The binder covers a mixed surface on a bacterial GCN5-related N-acetyltransferase: a helix bearing phenylalanines, strands dotted with glycines and aromatic rings, and loops carrying acidic side chains. It is a nanobody (VHH) of 116 residues that reaches this surface mainly through its three binding loops, CDR1, CDR2 and CDR3.

Target sequence: MISSSAEHIRIELETPELLAEKLNAFVSEHWPSGEYDRDAMAFFLSCFETGGDAAQGWYGWYAINIDAAQGARALVGAGGYFGPPDADGIVEIGYSVLPEWQRRGYATEMVNMLVAHALSFDNISKIIAHTSAENIASVNVLTSCGFNAVATFEAKSEGNLRFEYLDRNLG

Starting nanobody: QLQLVESGGGLVQAGGSMRLSCAASGSILGLLMGWHRQAPGKQRELVAAISGDDTYYDDSVKGRFTISRDNTKNTVYLQMNSLKVEDTAVYYCARLAWYDNAPDYWGQGTQVTVSS

A model of the two together, with the target as the first chain:
Amino acid sequence: MISSSAEHIRIELETPELLAEKLNAFVSEHWPSGEYDRDAMAFFLSCFETGGDAAQGWYGWYAINIDAAQGARALVGAGGYFGPPDADGIVEIGYSVLPEWQRRGYATEMVNMLVAHALSFDNISKIIAHTSAENIASVNVLTSCGFNAVATFEAKSEGNLRFEYLDRNLG
Amino acid sequence: QLQLVESGGGLVQAGGSMRLSCAASGSILGLLMGWHRQAPGKQRELVAAISGDDTYYDDSVKGRFTISRDNTKNTVYLQMNSLKVEDTAVYYCARLAWYDNAPDYWGQGTQVTVSS
């Protein structure tokens, strides 16, 4: 995975046709897709401008397939965080895989890499993720990566599931 | 599921102040929360967002609006000062998702009307 930067975000906002060259990878005409939109990009850019070096690695990451059997290099998705750990050491992860790359294990690989990246820092106490109960694929990805569903404040309600990564080495 | 309920909207004269509140039905700790607005005939636009200590403001509201949160009350606030007629809109609280694994959550909105 490649950590996004202010330059990547400016390219996506202003000259999206240059993203493929910047990543040295094929970029689908369907990129960006889903929730990664101009509002997300504006927020990330603002955070990079105010956070400097400390912000690097705590927002977006590009998922690049480097398997030569699939062609040279291709952007398969995006994942990452919603910002640096808070005062309690909590970070949330997220992930998206382009439809043409789904069901090939990329989401599982992305989640494992995001967990490993977060665990490389001493100030992380908890890694969380959210999905809906009806998003079976995401539930399976998180469970297979060592996350456990936890009771929400409204545990009797369906819909939103909170997952936590439980590793004794965190604390 | 996470429910968001906005309150604090209403009628205010230009130059006035108003504080919006967004009560969440569950923990907002570690989440990205934000305020959007939609004026009549316009598209919904992001006004302000908060994640941890990081904040974002649209240029049209910088210096006039302040987003904040109270994690013990699971509540996000938008303090709006020096209100202009152009700020008239329905204001929505949201949990913002940047990635497809997480669902979006939106409140039902609260009307803010700024009269001249």

Residues are numbered sequentially along each chain, not by an antibody scheme, and each mutant is built on the running best. All structures and binding effects here are computed estimates, untested by experiment.

## Ala102 in CDR3

How does the A102G mutant compare with the starting design?

It outperforms the start in predicted affinity and becomes the running best. The binder's Ala102 only grazes target His130, and glycine lies just as lightly against target His130 and Thr131. These contacts do not explain the gain, though glycine's backbone freedom may help the loop settle.

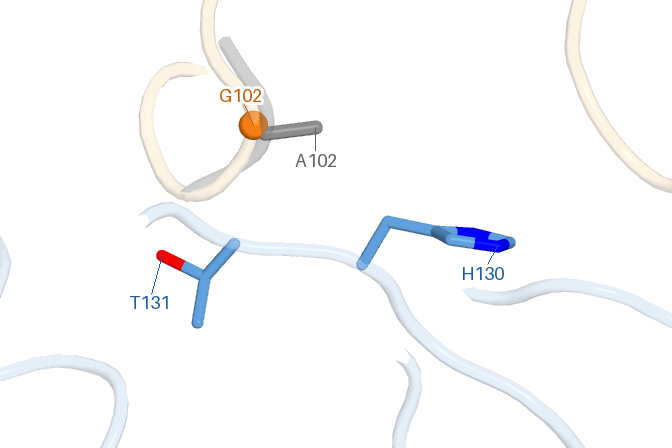
A102G beside target His130 and Thr131, with the old side chain in gray, the new in orange and target residues in blue. The close-ups each come from a single predicted structure, whose polar contacts are dashed; the text counts only contacts that most of the models share.

## Tyr99 in CDR3

What is the binding outcome of Y99N?

Predicted binding is severely impaired. The binder's Tyr99 rests against target Phe44, Ala78, Gly79, Gly80, Phe82, Gly94 and Tyr95, and hydrogen-bonds to the Gly79 backbone. With asparagine, the complex cannot be modeled reliably. Glycines leave backbone exposed for a broad ring to lie on, and a small amide probably cannot cover it.

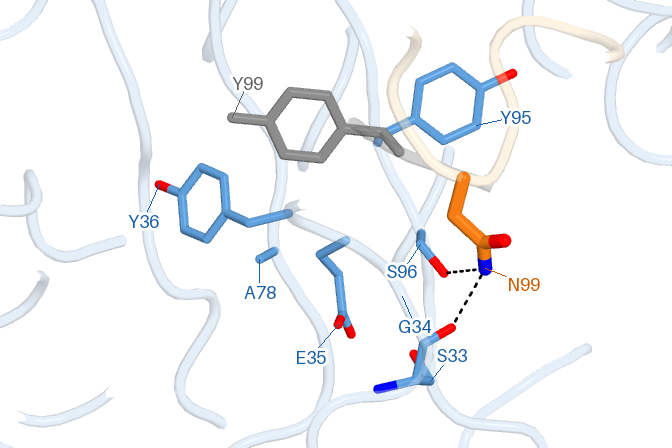
Y99N with target residues including Tyr36, Ala78 and Tyr95.

## Tyr99 and Asp100 in CDR3

What happens to binding when Y99L comes with D100A?

It is expected to drop sharply, and no dependable binding geometry emerges. Leucine keeps hydrophobic character but lacks tyrosine's ring and hydroxyl, while alanine cannot make Asp100's hydrogen bond to the backbone of target Glu35. Either loss, or both, could be responsible.

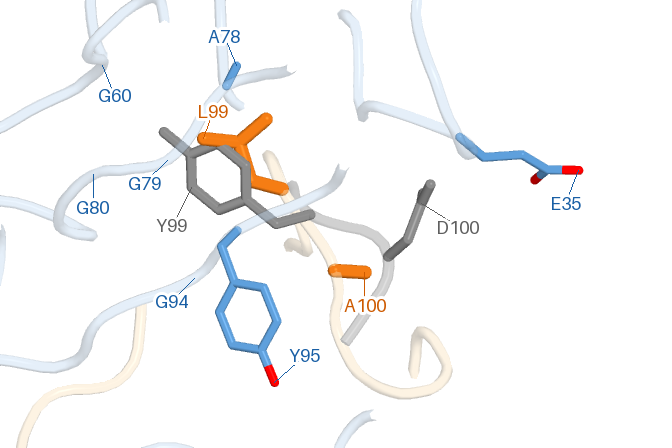
Y99L and D100A with target residues including Glu35, Gly79 and Tyr95.

## Leu29 in CDR1

Does L29I leave the target bound more firmly?

No, the modeled hold is about as firm, so leucine stays. The backbone of the binder's Leu29 hydrogen-bonds to target Arg162, whereas isoleucine only brushes that residue. The bond therefore seems to contribute little.

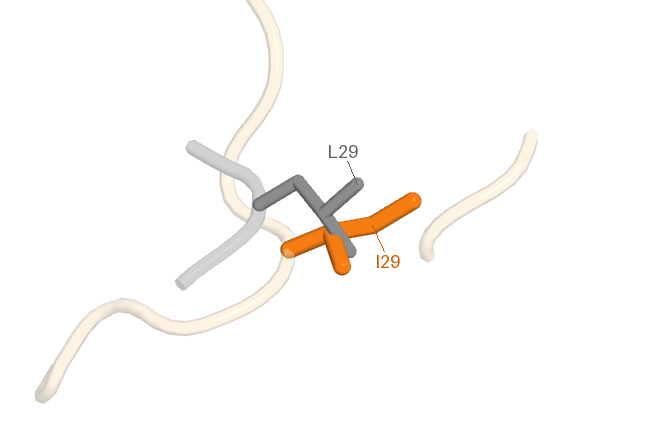
L29I, with no target residue near enough to be drawn.

## Gly52 in CDR2 and Ala97 in CDR3

Do G52N and A97N together bring stronger binding?

Yes, stronger binding is predicted, and both are carried forward. Where glycine has no lasting contact, Asn52 hydrogen-bonds to the backbone of target Pro84 and rests against target Asp86. Asn97 skims target Glu35, as alanine does, and also target Phe82 and Gly94. Elsewhere, the binder's Leu29 settles against target Ile90 and its Ser51 against target Phe82. The new hydrogen bond is a plausible cause, but neither replacement is tested alone.

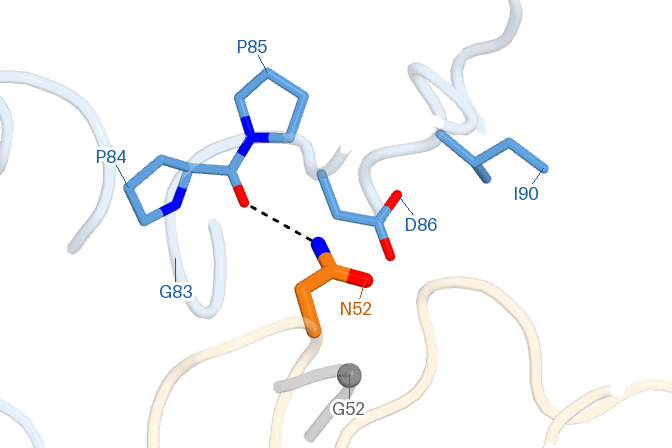
G52N beside target Gly83, Pro84, Pro85, Asp86 and Ile90.

## Pro103 in CDR3

Would P103Y count as an affinity-maturing replacement?

No, it erodes computed affinity. Proline sits against target Ser132, while tyrosine spreads over target His130, Thr131 and Asn160. Despite that wider reach, the binder loses Ser51's packing against target Phe82 and the salt bridge from its framework Arg69 to target Asp86. Proline's rigidity may help position the rest of the interface.

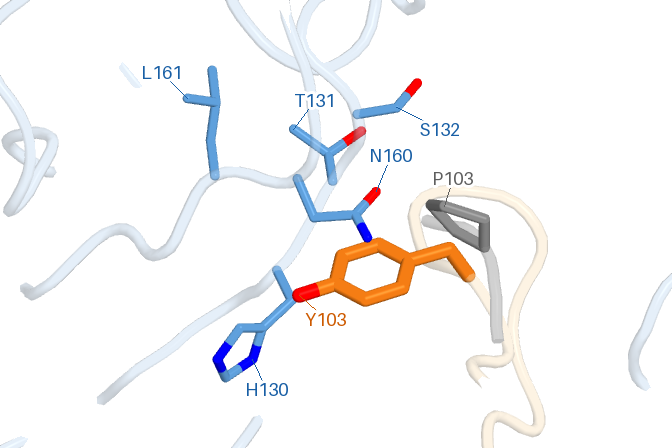
P103Y with target His130, Thr131, Ser132, Asn160 and Leu161.

## Ser51 in CDR2

How does the S51K mutant compare with the running best?

It falls short in predicted affinity. Lysine still leans on target Phe82 but gives up serine's hydrogen bond to that residue's backbone. The binder's neighboring Asn52 also loses its bond to target Pro84, suggesting that the long side chain nudges CDR2 out of place.

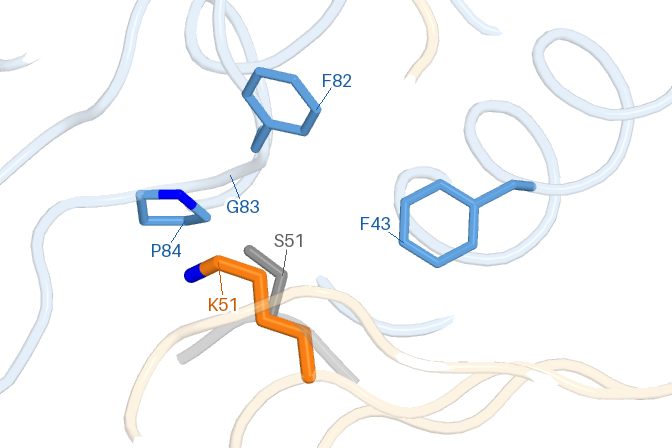
S51K with target Phe43, Phe82, Gly83 and Pro84.

## Asp54 in CDR2 and Trp98 in CDR3

What is the outcome of pairing D54R with W98P?

Modeled binding is badly impaired, with no trustworthy placement of the binder. In the running best, Asp54 contacts target Cys47 and hydrogen-bonds to target Tyr59. Trp98 nestles among target Asp39, Ala40, Phe43, Phe44 and Phe82, and pairs backbones with target Tyr36. Proline lacks both the aromatic surface and a backbone NH, while arginine adds bulk and reverses a charge. Their effects cannot be separated.

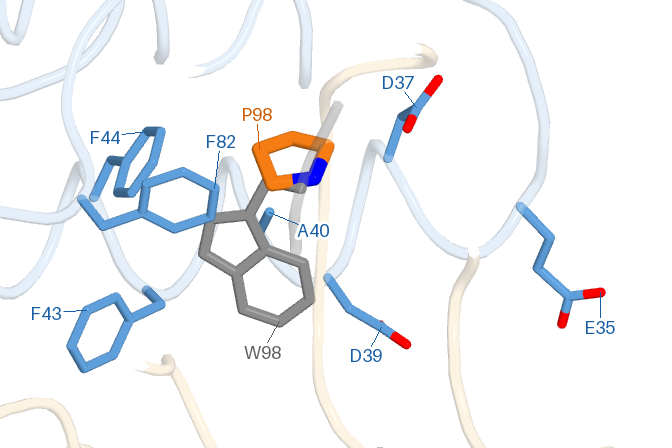
W98P with target residues including Phe43, Phe44 and Phe82.

## Asn101 in CDR3

What happens to binding in the N101K mutant?

It is predicted to go down. The binder's Asn101 anchors a web of hydrogen bonds, using its side chain and backbone to reach target Tyr95, His130, Thr131 and Asn135. Lysine lies against target Gly34 instead, and the binder's Asp100 loses bonds to target Glu35 and Tyr95. A compact amide can both donate and accept hydrogen bonds, which probably suits this exposed backbone better.

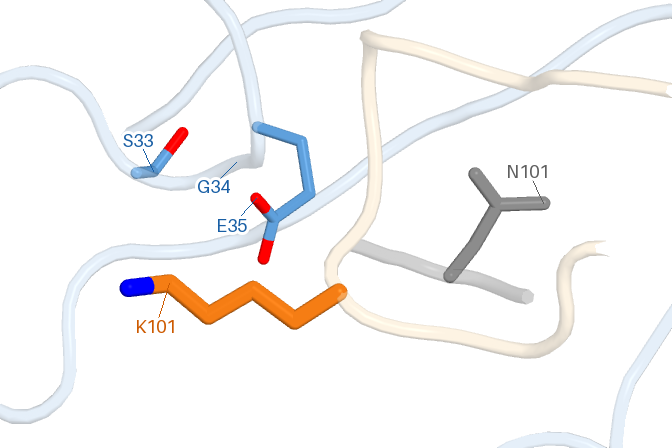
N101K near target Ser33, Gly34 and Glu35, with the old binder laid onto the new pose.

## Tyr105 in CDR3

Is the target held more firmly with Y105F?

No, about as firmly by prediction, and tyrosine is retained. Phenylalanine keeps the ring against target Asn160 but loses the hydrogen bond to it. The binder's Gln1 gains a bond to that same residue's backbone, so the hydroxyl may be dispensable or its loss offset.

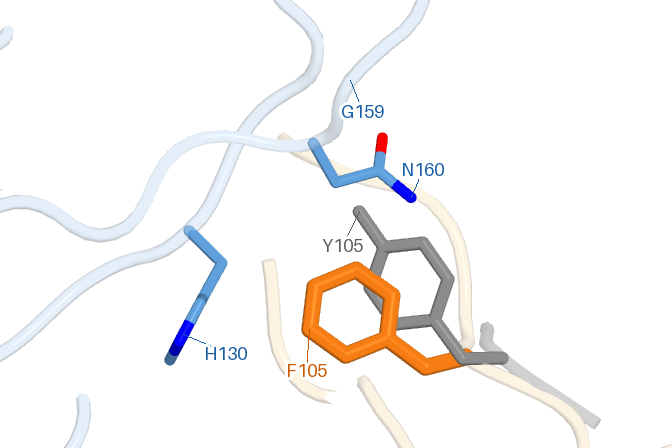
Y105F with target His130, Gly159 and Asn160.

## Leu29 revisited

Does L29F, in CDR1, bring stronger binding?

No, computed binding weakens. In the running best, Leu29 now rests on target Ile90, and phenylalanine trades that contact for a bond from its backbone to target Arg162. The binder also loses the links from Asn52 to target Pro84 and from Arg69 to target Asp86. Since isoleucine is tolerated in an earlier design, the ring's bulk may be the problem.

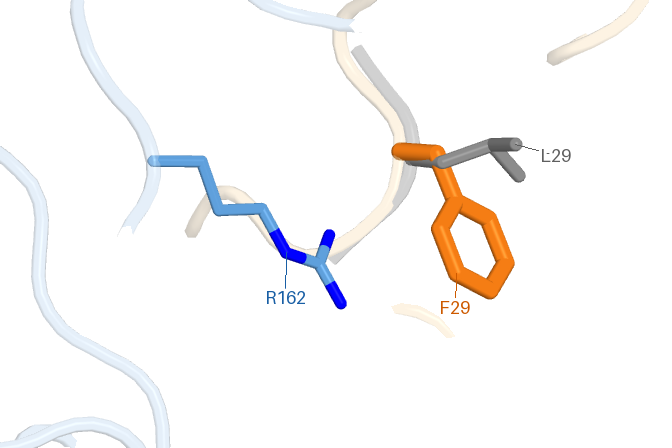
L29F near target Arg162, with the old binder superimposed on the new pose.

## Asp104 in CDR3

Would D104S be considered affinity-maturing?

Yes, it raises predicted affinity and joins the running best. The binder's Asp104 puts a negative charge near target Glu35, whereas neutral serine just skims it. Relief of that repulsion probably outweighs the loss of the binder's Asn101 bond to target Asn135 and its Tyr105 packing against target Asn160.

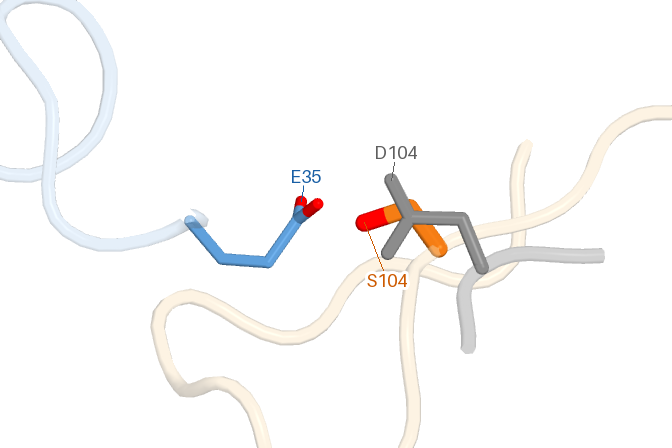
D104S beside target Glu35.

## Ala49 in CDR2

How does A49M measure up against the running best?

It falls far short in modeled affinity. Both alanine and methionine touch target Phe43, but the binder's Asp54 loses its packing against target Tyr59, as does its Trp98 against target Asp39. These modest shifts hardly explain so large a drop, though methionine may act as a wedge where only a small group fits.

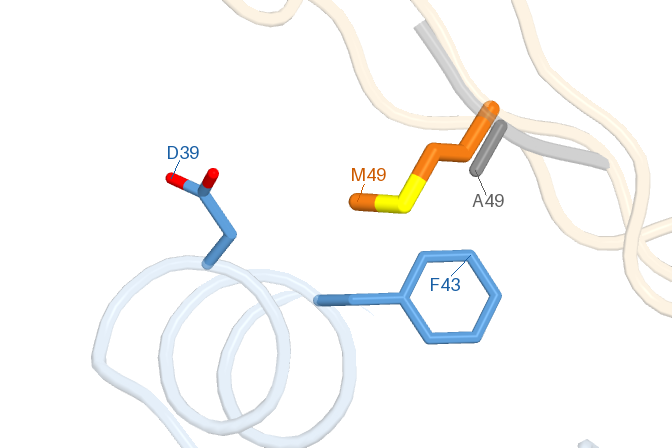
A49M with target Asp39 and Phe43.

## Asp54 revisited

What is the binding outcome of D54S, in CDR2?

Predicted binding improves, and the replacement is kept. Serine preserves aspartate's hydrogen bond and packing with target Tyr59 while letting go of target Cys47. No added contact accounts for the gain, but a neutral hydroxyl may cost less to shield from water than a carboxylate.

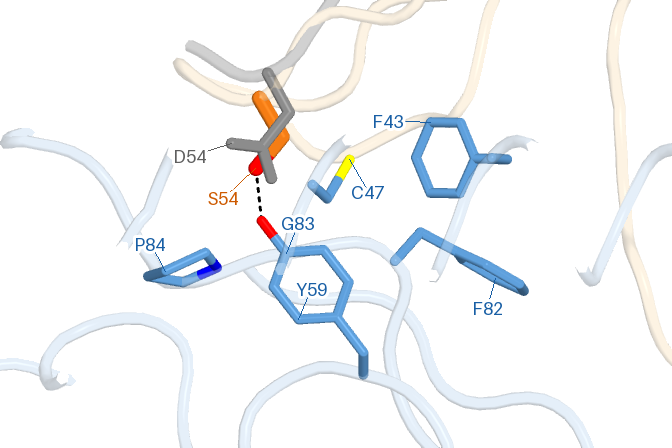
D54S with target residues including Cys47, Tyr59 and Phe82.

## Tyr99 and Asn101 in CDR3

What happens when Y99H is combined with N101P?

Binding is expected to fall steeply, and the binder finds no convincing position. Histidine offers a smaller, more polar ring to the target's glycine-rich strands. Proline lacks the amide and backbone NH available to Asn101 for bonding to target Tyr95 and His130. Both could contribute.

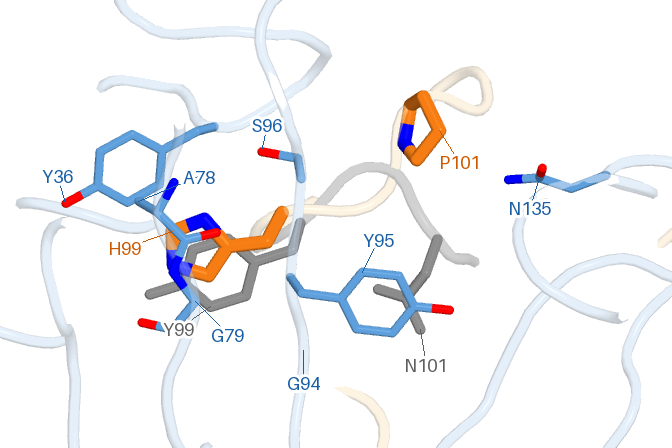
Y99H and N101P with target residues including Gly79, Gly94 and Tyr95.

## Ser51 in CDR2 and Asn97 in CDR3

Do S51M and N97R leave the target more firmly bound?

No, the computed hold is far weaker. Methionine loses serine's hydrogen bond to target Phe82 and scarcely meets that residue, while arginine reaches target His130 in place of asparagine's glancing contacts. The binder's Leu29 comes away from target Asp88 and Ile90, and its Leu32 from target Phe82. Added bulk at either site may pry the surfaces apart.

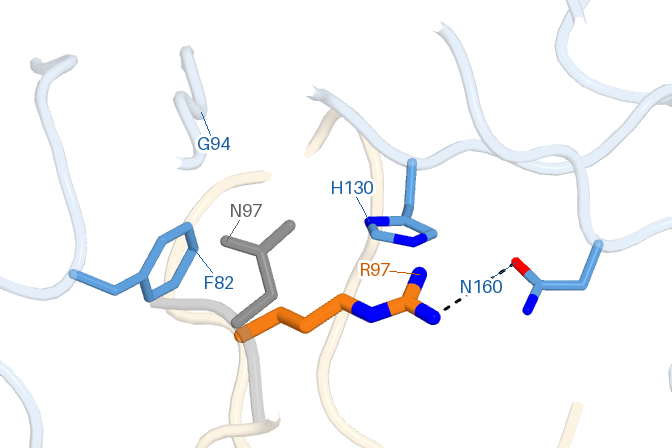
N97R with target Phe82, Gly94, His130 and Asn160.

## Ser51 revisited

Does S51D, in CDR2, bring stronger binding?

No, predicted binding weakens greatly. Aspartate merely grazes target Phe43 and Phe82, and serine's bond to the Phe82 backbone disappears, along with the binder's Asn52 bond to target Pro84. Lysine, methionine and aspartate all lose serine's bond, which suggests that a small hydrogen-bond donor matters more here than any particular charge.

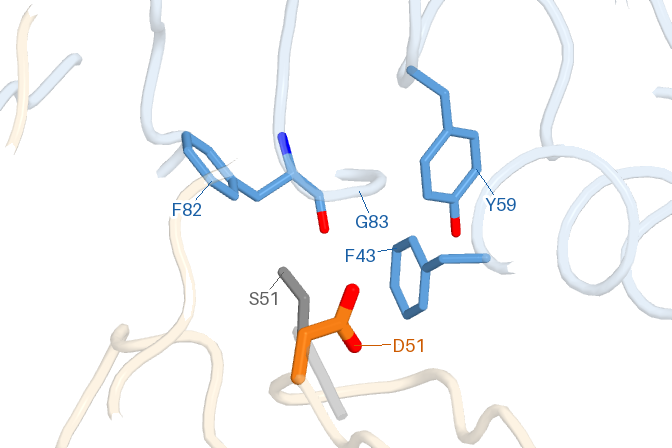
S51D with target Phe43, Tyr59, Phe82 and Gly83.

## Leu31 in CDR1

Would L31F mature the binder's affinity?

No, it erodes modeled affinity. Leucine rests on target Ile128, and phenylalanine extends to target Glu92 and His130 as well. The binder's Arg95 finds other contacts but loses its salt bridge and hydrogen bond to those same two residues. The ring appears to displace interactions worth more than its own.

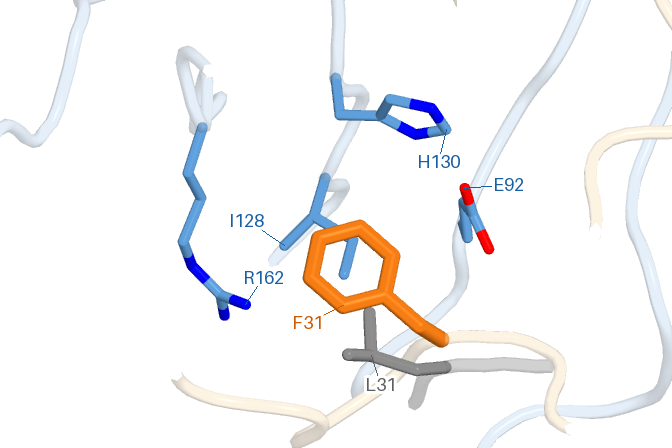
L31F with target Glu92, Ile128, His130 and Arg162.

## The resulting design

Which design is best overall?

It is the one carrying G52N, D54S, A97N, A102G and D104S. It is predicted to bind far better than the start, and its interface is modeled with confidence.

Final nanobody: QLQLVESGGGLVQAGGSMRLSCAASGSILGLLMGWHRQAPGKQRELVAAISNDSTYYDDSVKGRFTISRDNTKNTVYLQMNSLKVEDTAVYYCARLNWYDNGPSYWGQGTQVTVSS

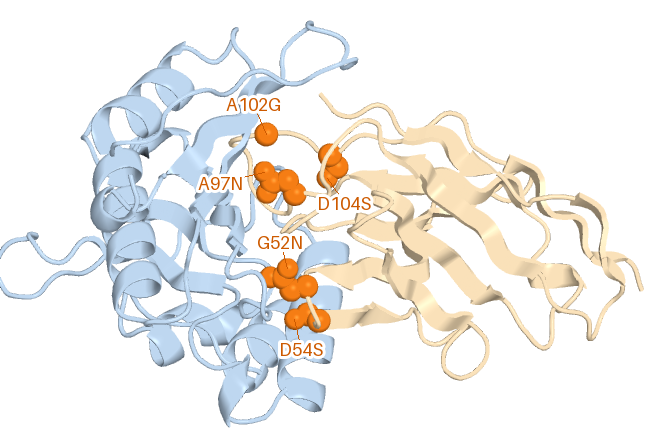
The whole final complex, with the target in pale blue, the binder in pale orange and side chains that differ from the start as orange spheres.

What does this target want from a binder?

The predictions favor a CDR3 core of two large aromatics and a compact amide: Trp98 among the target's phenylalanines, Tyr99 over its glycine-rich strands, and Asn101 bonded to its backbone. Trp98's role is inferred from its contacts, as it is never replaced alone. In CDR2 they favor a small Ala49 against target Phe43 and small neutral hydroxyls at 51 and 54 for target Phe82 and Tyr59. They also favor the binder's Asn52 and Asn97 as a pair, glycine at 102, proline at 103, neutral serine at 104 beside target Glu35, and an Arg95 free to pair with target Glu92.

The predictions argue against phenylalanine in place of the aliphatic side chains at binder positions 29 and 31, added bulk at 49 or 51, and charge at 51, 54, 101 or 104. On this surface, the modeled gains come from preserving the core and tuning its surroundings with small, uncharged residues.